Client: An arginine in one of the target's loops has three acidic binder side chains around it. What are we looking at?

Consultant: The target is an NADPH-dependent FMN reductase-like domain-containing protein from Bacteroidota, possibly just one domain of it, facing a 65-residue minibinder. Every structure and every effect on binding here is computed, not measured.

Client: Here is the target sequence: MITIISGSNRKNNKTLHFARYAYEKLSKETNEEVKFLDLSELEGNVVYENMYKDSDQPKMIQHIQDTYFIPSTKFWFFIPEYNGSYPGIVKLLLDAMSIREYKPSFDNKKACITGIASGRAGNLRGMDHLAEVLNHLGIHVHPNKNPISSIFKLLNAEDNSLSADGEETIQKQVVQILKF

And the starting binder: MTVKEFIKKYGMTQQDYHEFMDWFEDKYGSSTYLQGDGPDDFLDKHTDEELKEIYEEFLEWKKQQ

The predicted pose of the binder on its target:
Amino acid sequence: MITIISGSNRKNNKTLHFARYAYEKLSKETNEEVKFLDLSELEGNVVYENMYKDSDQPKMIQHIQDTYFIPSTKFWFFIPEYNGSYPGIVKLLLDAMSIREYKPSFDNKKACITGIASGRAGNLRGMDHLAEVLNHLGIHVHPNKNPISSIFKLLNAEDNSLSADGEETIQKQVVQILKF
Amino acid sequence: MTVKEFIKKYGMTQQDYHEFMDWFEDKYGSSTYLQGDGPDDFLDKHTDEELKEIYEEFLEWKKQQ
């Protein structure tokens, strides 16, 4: 199973349009089950006092871990640039899942990363920061990370549909994750 | 206002909007105004009067190109 993670918690975020296109395209190119996890739909807090006790894991986090992480062999993270890095919600979610079922969730799995930014840097540093965290969890990160910069050039202003160039850069990563 | 409303208000083409955003990043830097993936972060950070002044500054820059 492959899980695509739209790593933005912001309402009406543009990251979602890139991640949804990837989900649709990847689902057509493989017979593997593909799941889609949208972090903008999380209801409630991912921070809780007793994060290091299995019995204290919130039901929402347990459901996410059991549905999207444990059964997956590959992950594809879409992360916007927040304060020169990846969004805090991604780190908090990974921390919340790193006690109960830690090895079955992460160990020896694979990931690809796509950076999303309105600016020219394409969240290049945020992708490296996330890759370090994923490697610590035992995930093999593909060395060819995709910085998508200047996203206003890749989205139609009327409906946020991807331009041809926006589609092409995602399609190249579909090939990457399938071969990885 | 939305990006679509901004483009329409100033009679811009999509290419004019791309040029405006590139000019804005060059003048004001990316890290303060252009980070993230919000719906319209640049437009939301400014009042209509500030946007008018910024756009007029862009037009003056464009005349000198």

Consultant: That arginine is target R120, salt-bridged to binder D22, E25 and D26 on helix 2. Nearby, binder H18 and M21 rest against target F152, while a binder loop brings D37 to target S8, T15 and Y82. Each step changes the parent, meaning the best design so far.

Client: Frankly, is K4F/E25Q bad news for binding?

Consultant: No, predicted binding rises, and this becomes the parent. In helix 1, F4 lies against target E158 as the lysine did. Q25 still leans on target R120 but gives up the salt bridge and backbone hydrogen bond, and binder D37 gains a salt bridge to target R10. Perhaps R120 has enough acidic partners already, though neither substitution can be credited alone.

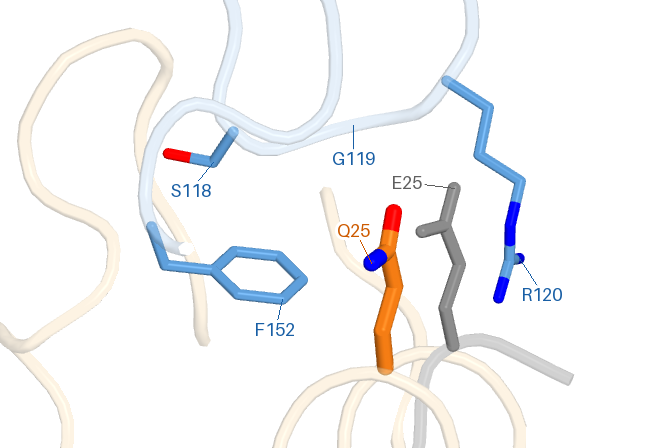
E25Q beside target S118, G119, R120 and F152, with the old side chain gray, the new one orange and target residues blue. These views use one predicted model apiece and draw its polar contacts as dashes; the discussion ignores those that don't recur across predictions.

Client: Should D26F/D41N be avoided?

Consultant: Yes, predicted binding drops sharply, and no reliable pose emerges. Binder D26 pairs with target R120, and D41, in helix 4, with target R10. Neither phenylalanine nor asparagine supplies the negative charge, which may contribute.

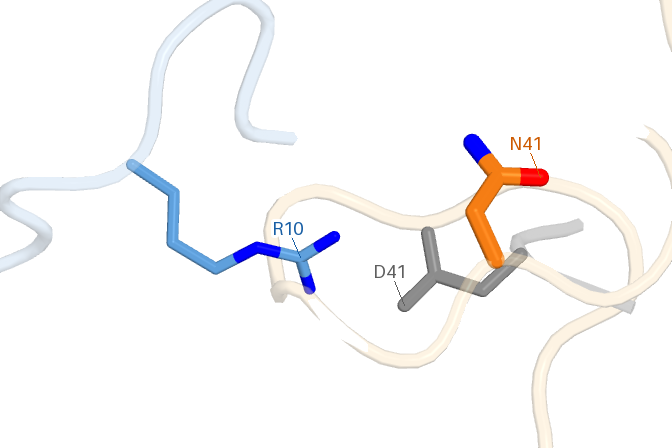
D41N near target R10, with the variant laid onto the parent's pose.

Client: Would you call D26Y/G38Y a downgrade from the parent?

Consultant: Yes, a predicted downgrade. The loop's new Y38 reaches target K14, S118 and I151, but Y26 finds no lasting partner. Target R120 loses its salt bridges to binder positions 22 and 26, and target R10 loses binder D41. The added packing apparently cannot make up for that.

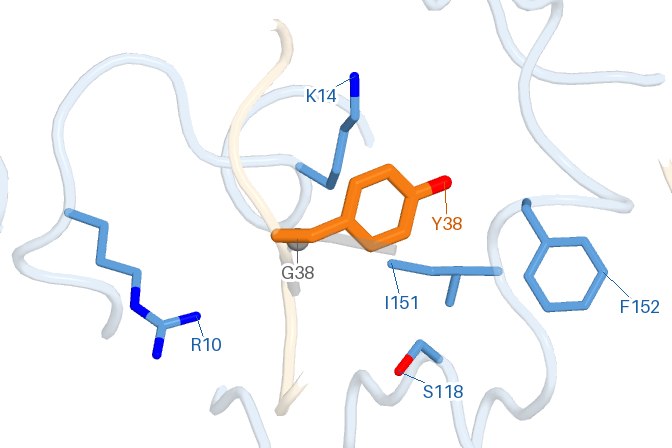
G38Y among target R10, K14, S118, I151 and F152.

Client: Is F4Y/D22A bad news?

Consultant: Yes, modelled binding suffers badly. Y4 keeps target E158 and adds A157. Binder D22, however, bridges two target cations, R120 and K153, whereas alanine only grazes target F152. Losing that double pairing is the likelier cause.

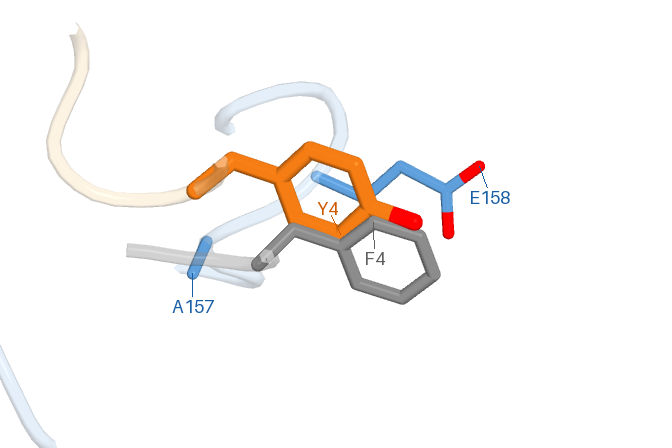
F4Y beside target A157 and E158.

Client: Should we steer clear of F4P/G36K?

Consultant: Yes, binding is predicted to drop. P4 still touches target E158, plus A157, though proline can strain a helix. Binder G36 makes backbone hydrogen bonds to target E81 and S118; lysine trades them for packing against target R10 and Y82. The loop may need glycine's flexibility to lie so close.

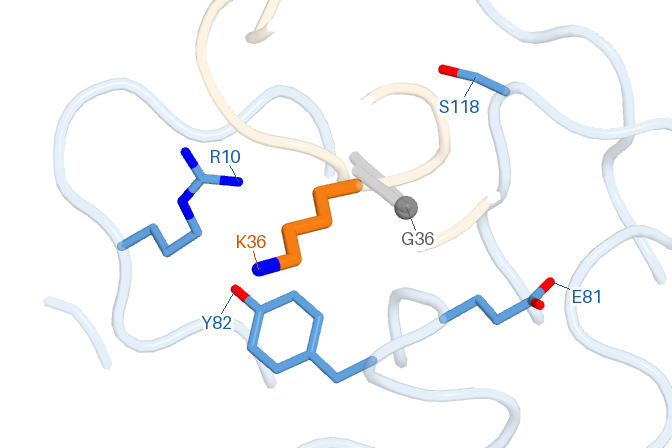
G36K with target R10, E81, Y82 and S118.

Client: Does D37V/D41Q count as a downgrade?

Consultant: Yes, a severe one in the prediction, with no dependable pose. In the parent, D37 hydrogen-bonds to target S8, T15 and Y82, and both aspartates pair with target R10. That polar pocket looks suited to a carboxylate. Valine's side chain offers it no hydrogen bonds, and glutamine removes the second charge.

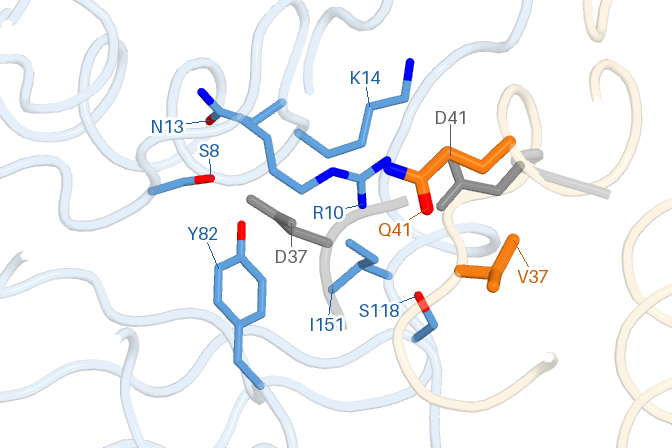
D37V/D41Q laid onto the parent's pose, near target S8, R10, K14 and Y82.

Client: Is S31E/T32P/Y33M/L34Q bad news for binding?

Consultant: No, good news: predicted binding rises, and all four carry forward. This stretch of helix 3 hardly engages the target beforehand. Now E31 forms a salt bridge with target R125, despite the like charge of target E81 nearby. M33 lies against target S118 and bonds backbone to backbone with G119. Q34 hydrogen-bonds to the backbone of target R120 and A121, while P32 makes no lasting contact.

Binder S30 also reaches target R120, although binder G36 lets go of target S118 and D37 loses its hydrogen bond to target T15. The small residues of the target loop leave its backbone accessible, which plausibly rewards the new hydrogen bonding.

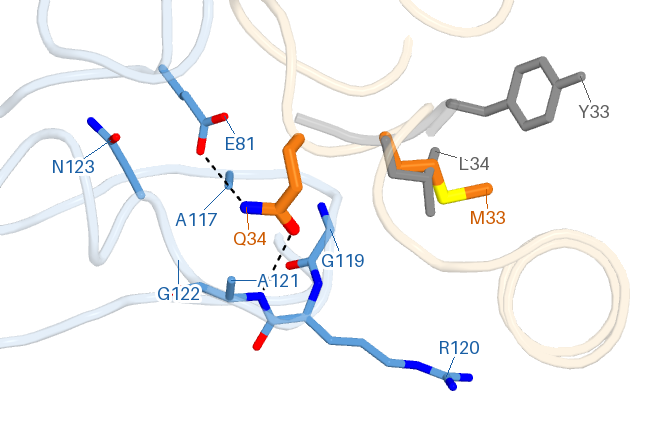
L34Q and Y33M by target G119, R120 and A121, with the old binder laid onto the new pose.

Client: Should Y17F/D40E be avoided?

Consultant: No, it boosts predicted binding and becomes the parent. F17, in helix 2, still meets target F152, and E40, in helix 4, keeps the salt bridge to target K14. Binder V3 and Q14 gain contact with target A157, while Q34 loses its bond to target R120. A shed hydroxyl and a longer acid may let the binder settle better, but the contacts don't single out a cause.

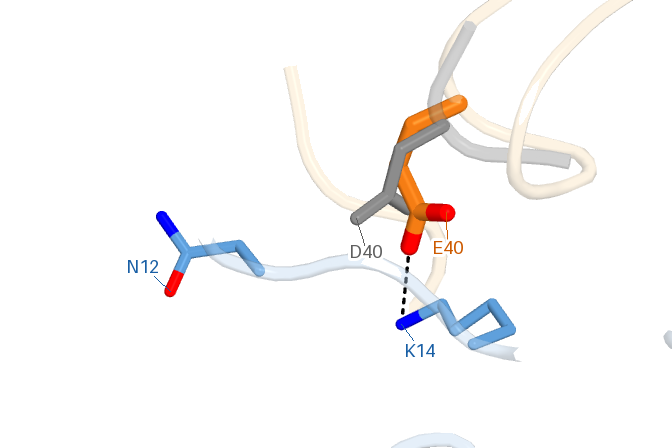
D40E near target N12 and K14.

Client: Would E31Y/P39G be a downgrade?

Consultant: Yes, a large predicted downgrade. Y31 loses the salt bridge to target R125 and finds no replacement. P39, at the start of helix 4, fits against target K14, I151 and F152, whereas glycine merely brushes target S118. Binder F17 and S30 lose their contacts too, so both the charge and proline's rigid ring may matter.

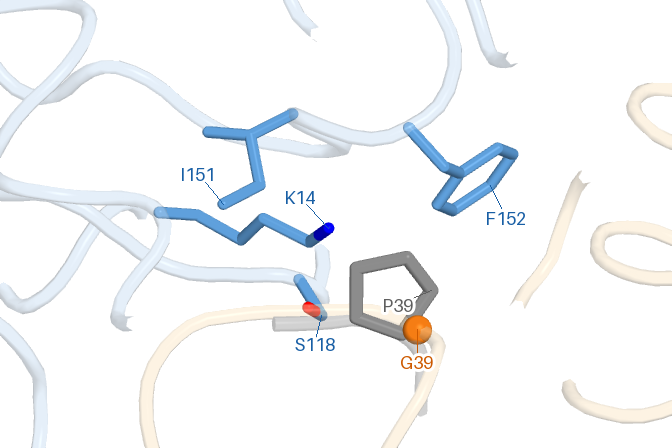
P39G with target K14, S118, I151 and F152.

Client: Honestly, is F17L/H18N/M33Q/D37I bad news?

Consultant: Yes, computed binding suffers heavily, and the pose shifts. L17 and Q33 lose their hold on the target. N18 stays against target F152 and K153 but lacks histidine's hydrogen bond to the F152 backbone. I37 abandons the polar network around target S8, R10 and Y82. That echoes the valine variant, though four substitutions share the blame.

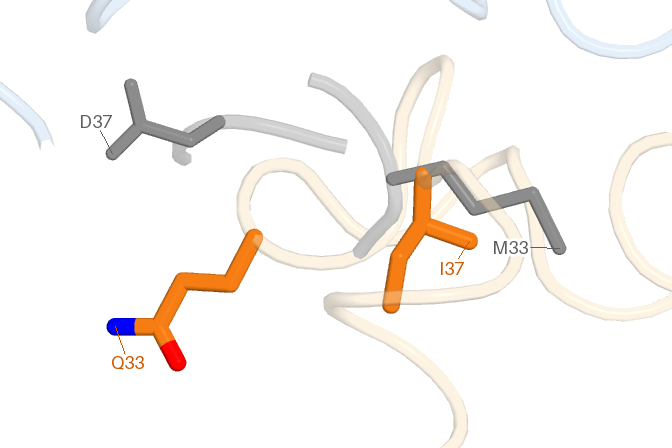
D37I and M33Q, with the old binder laid onto the new pose and no target residue close enough to draw.

Client: Is F4M/F17I one to avoid?

Consultant: Yes, predicted binding falls steeply. M4 preserves the contacts with target A157 and E158, but I17 loses target F152, and binder V3 and Q14 come away from target A157. Leucine also misses F152 from this position, suggesting that an aromatic ring's reach and flat face count for more than hydrophobicity alone.

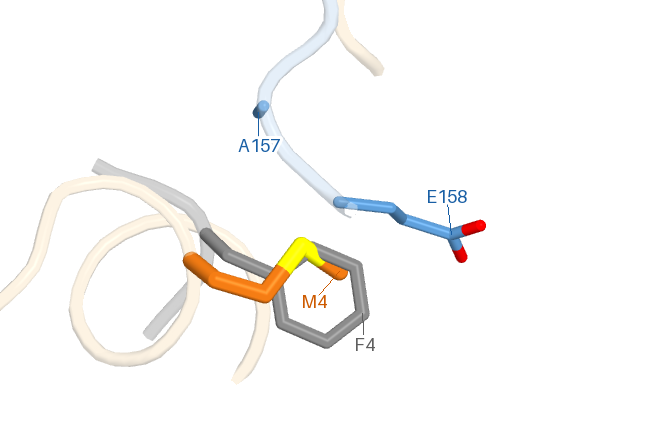
F4M beside target A157 and E158.

Client: Should we consider H18A/Q35K a downgrade?

Consultant: Yes, the model makes it a major one. A18 still touches target F152 but loses the hydrogen bond and the contact with target K153. In the binder loop, Q35 hydrogen-bonds to both the side chain and backbone of target N83, which lysine only skims. An amide can donate and accept hydrogen bonds, while lysine's tip only donates, so it may fit less well.

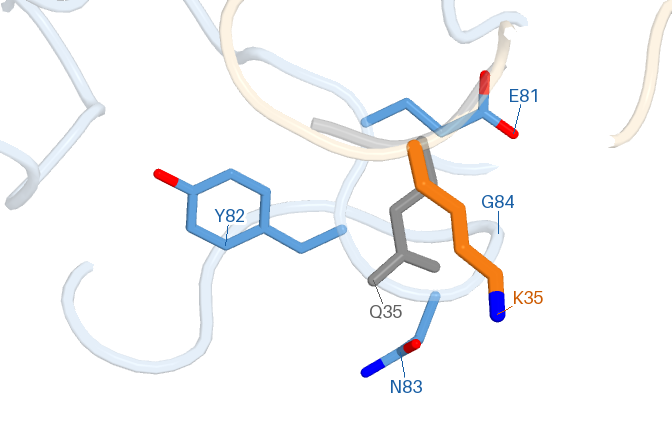
Q35K near target E81, Y82, N83 and G84.

Client: Does F17R/M21Q/D22E/D26V spell trouble for binding?

Consultant: Yes, predicted binding suffers greatly, and no trustworthy pose remains. Binder F17 and M21 form a hydrophobic patch for target F152, and both turn polar. Valine removes a salt bridge to target R120. E22 keeps its charge but has a longer reach, and its own effect can't be separated from the rest.

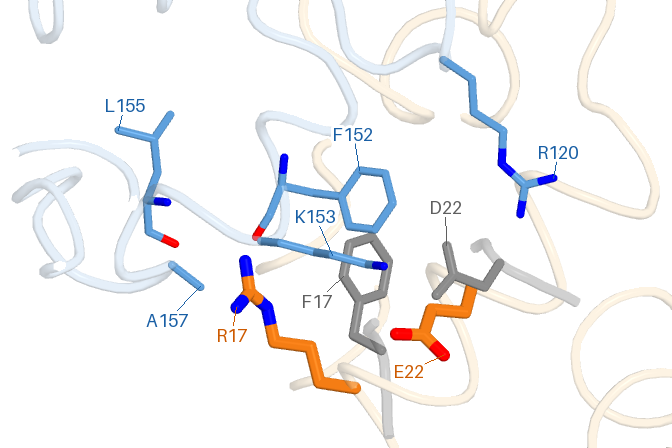
D22E and F17R laid onto the parent's pose, near target R120, F152, K153, L155 and A157.

Client: Should E31M/M33Q be avoided?

Consultant: Yes, expected binding drops a long way. M31 cannot form the salt bridge to target R125, and Q33 loses methionine's contacts with target S118 and G119. Binder S30 and Q34 also lose packing on that loop, so helix 3 seems to grip it as a unit.

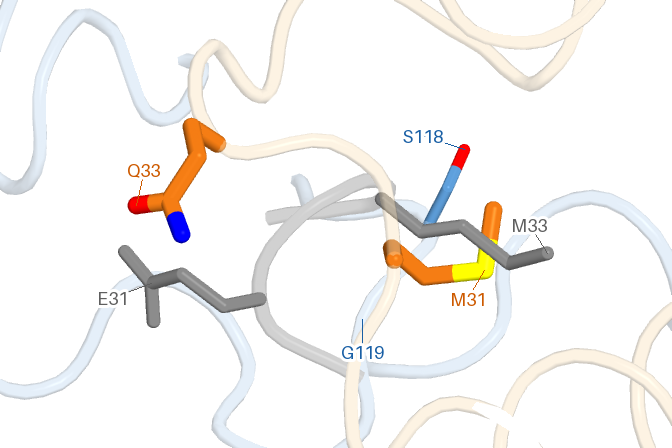
M33Q and E31M near target S118 and G119, with the old binder laid onto the new pose.

Client: Is Q34L/E40Q a downgrade from the parent?

Consultant: Yes, a big predicted downgrade, without a credible pose. Leucine lacks the amide that Q34 offers the backbone of target A121, and Q40 cannot form a salt bridge with target K14. Earlier designs hold a pose with L34, so either the lost charge matters or the remodelled helix 3 now depends on glutamine.

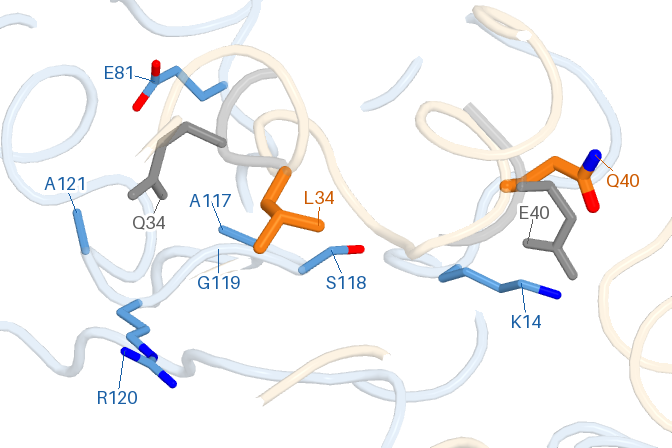
Q34L/E40Q laid onto the parent's pose, near target K14, G119, R120 and A121.

Client: Is D22P/G36K/G38A/D41F bad news?

Consultant: Yes, predicted binding suffers severely, and the pose is too uncertain to read. The substitutions remove acids that pair with target R120, K153 and R10, put proline inside helix 2, and add side chains to both glycines flanking binder D37. Any of these could contribute.

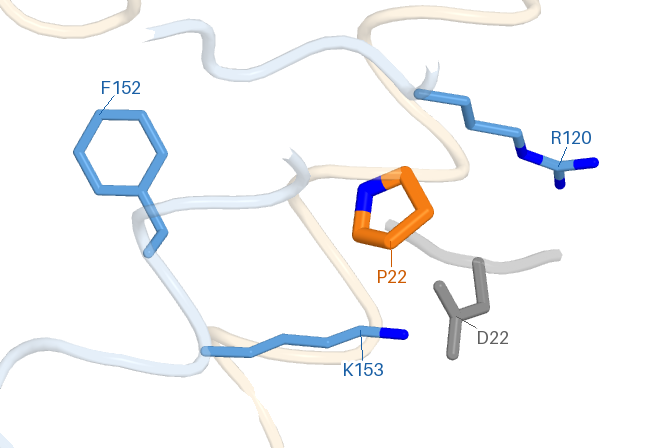
D22P with target R120, F152 and K153.

Client: Should we avoid Q14T/G38I?

Consultant: Yes, modelled binding drops sharply. In helix 2, threonine seems too short to keep binder Q14's hydrogen bond to the backbone of target A157. I38 gains packing against target R10, N12 and N13, but binder V3 loses target A157 and H18 loses its packing on target F152. As with tyrosine, extra contact at position 38 comes with losses elsewhere.

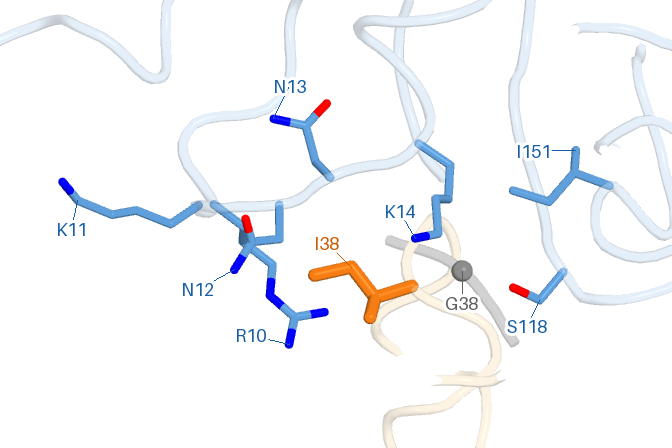
G38I among target R10, N12, N13, K14, S118 and I151.

Client: Which design comes out best?

Consultant: The one carrying K4F/Y17F/E25Q/S31E/T32P/Y33M/L34Q/D40E. It is predicted to bind far better than the start, with a confidently modelled interface.

Its sequence is: MTVFEFIKKYGMTQQDFHEFMDWFQDKYGSEPMQQGDGPEDFLDKHTDEELKEIYEEFLEWKKQQ

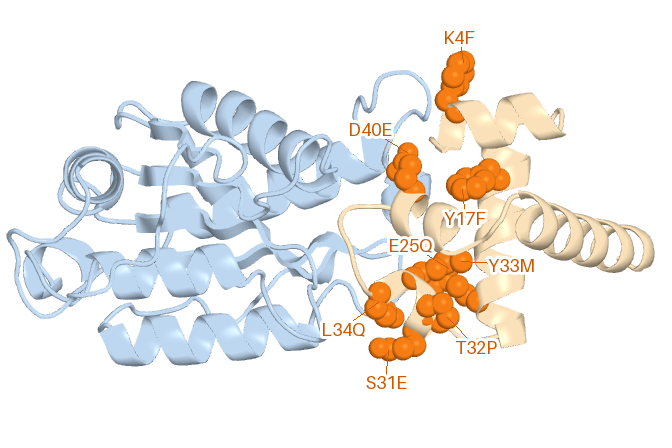
The whole final complex, with the target pale blue, the binder pale orange and side chains that differ from the start as orange spheres.

Client: So what does this target want from a binder?

Consultant: The predictions favor acids facing its basic residues: binder D22 and D26 for target R120, with D22 also serving K153; E31 for target R125; D37 and D41 for target R10; and E40 for target K14. Binder position 25 can be neutral. Around target F152, they favor an aromatic ring at binder position 17, with H18, M21 and P39 alongside. Binder Q14, Q34 and Q35 supply hydrogen bonds to target A157, A121 and N83, while M33 lies along target S118 and G119.

They disfavor hydrophobic replacements for binder D37, bulk at glycines 36 and 38, aliphatic residues at 17, and removal of the paired acids. Since every substitution comes with others, these preferences remain inferences about each position.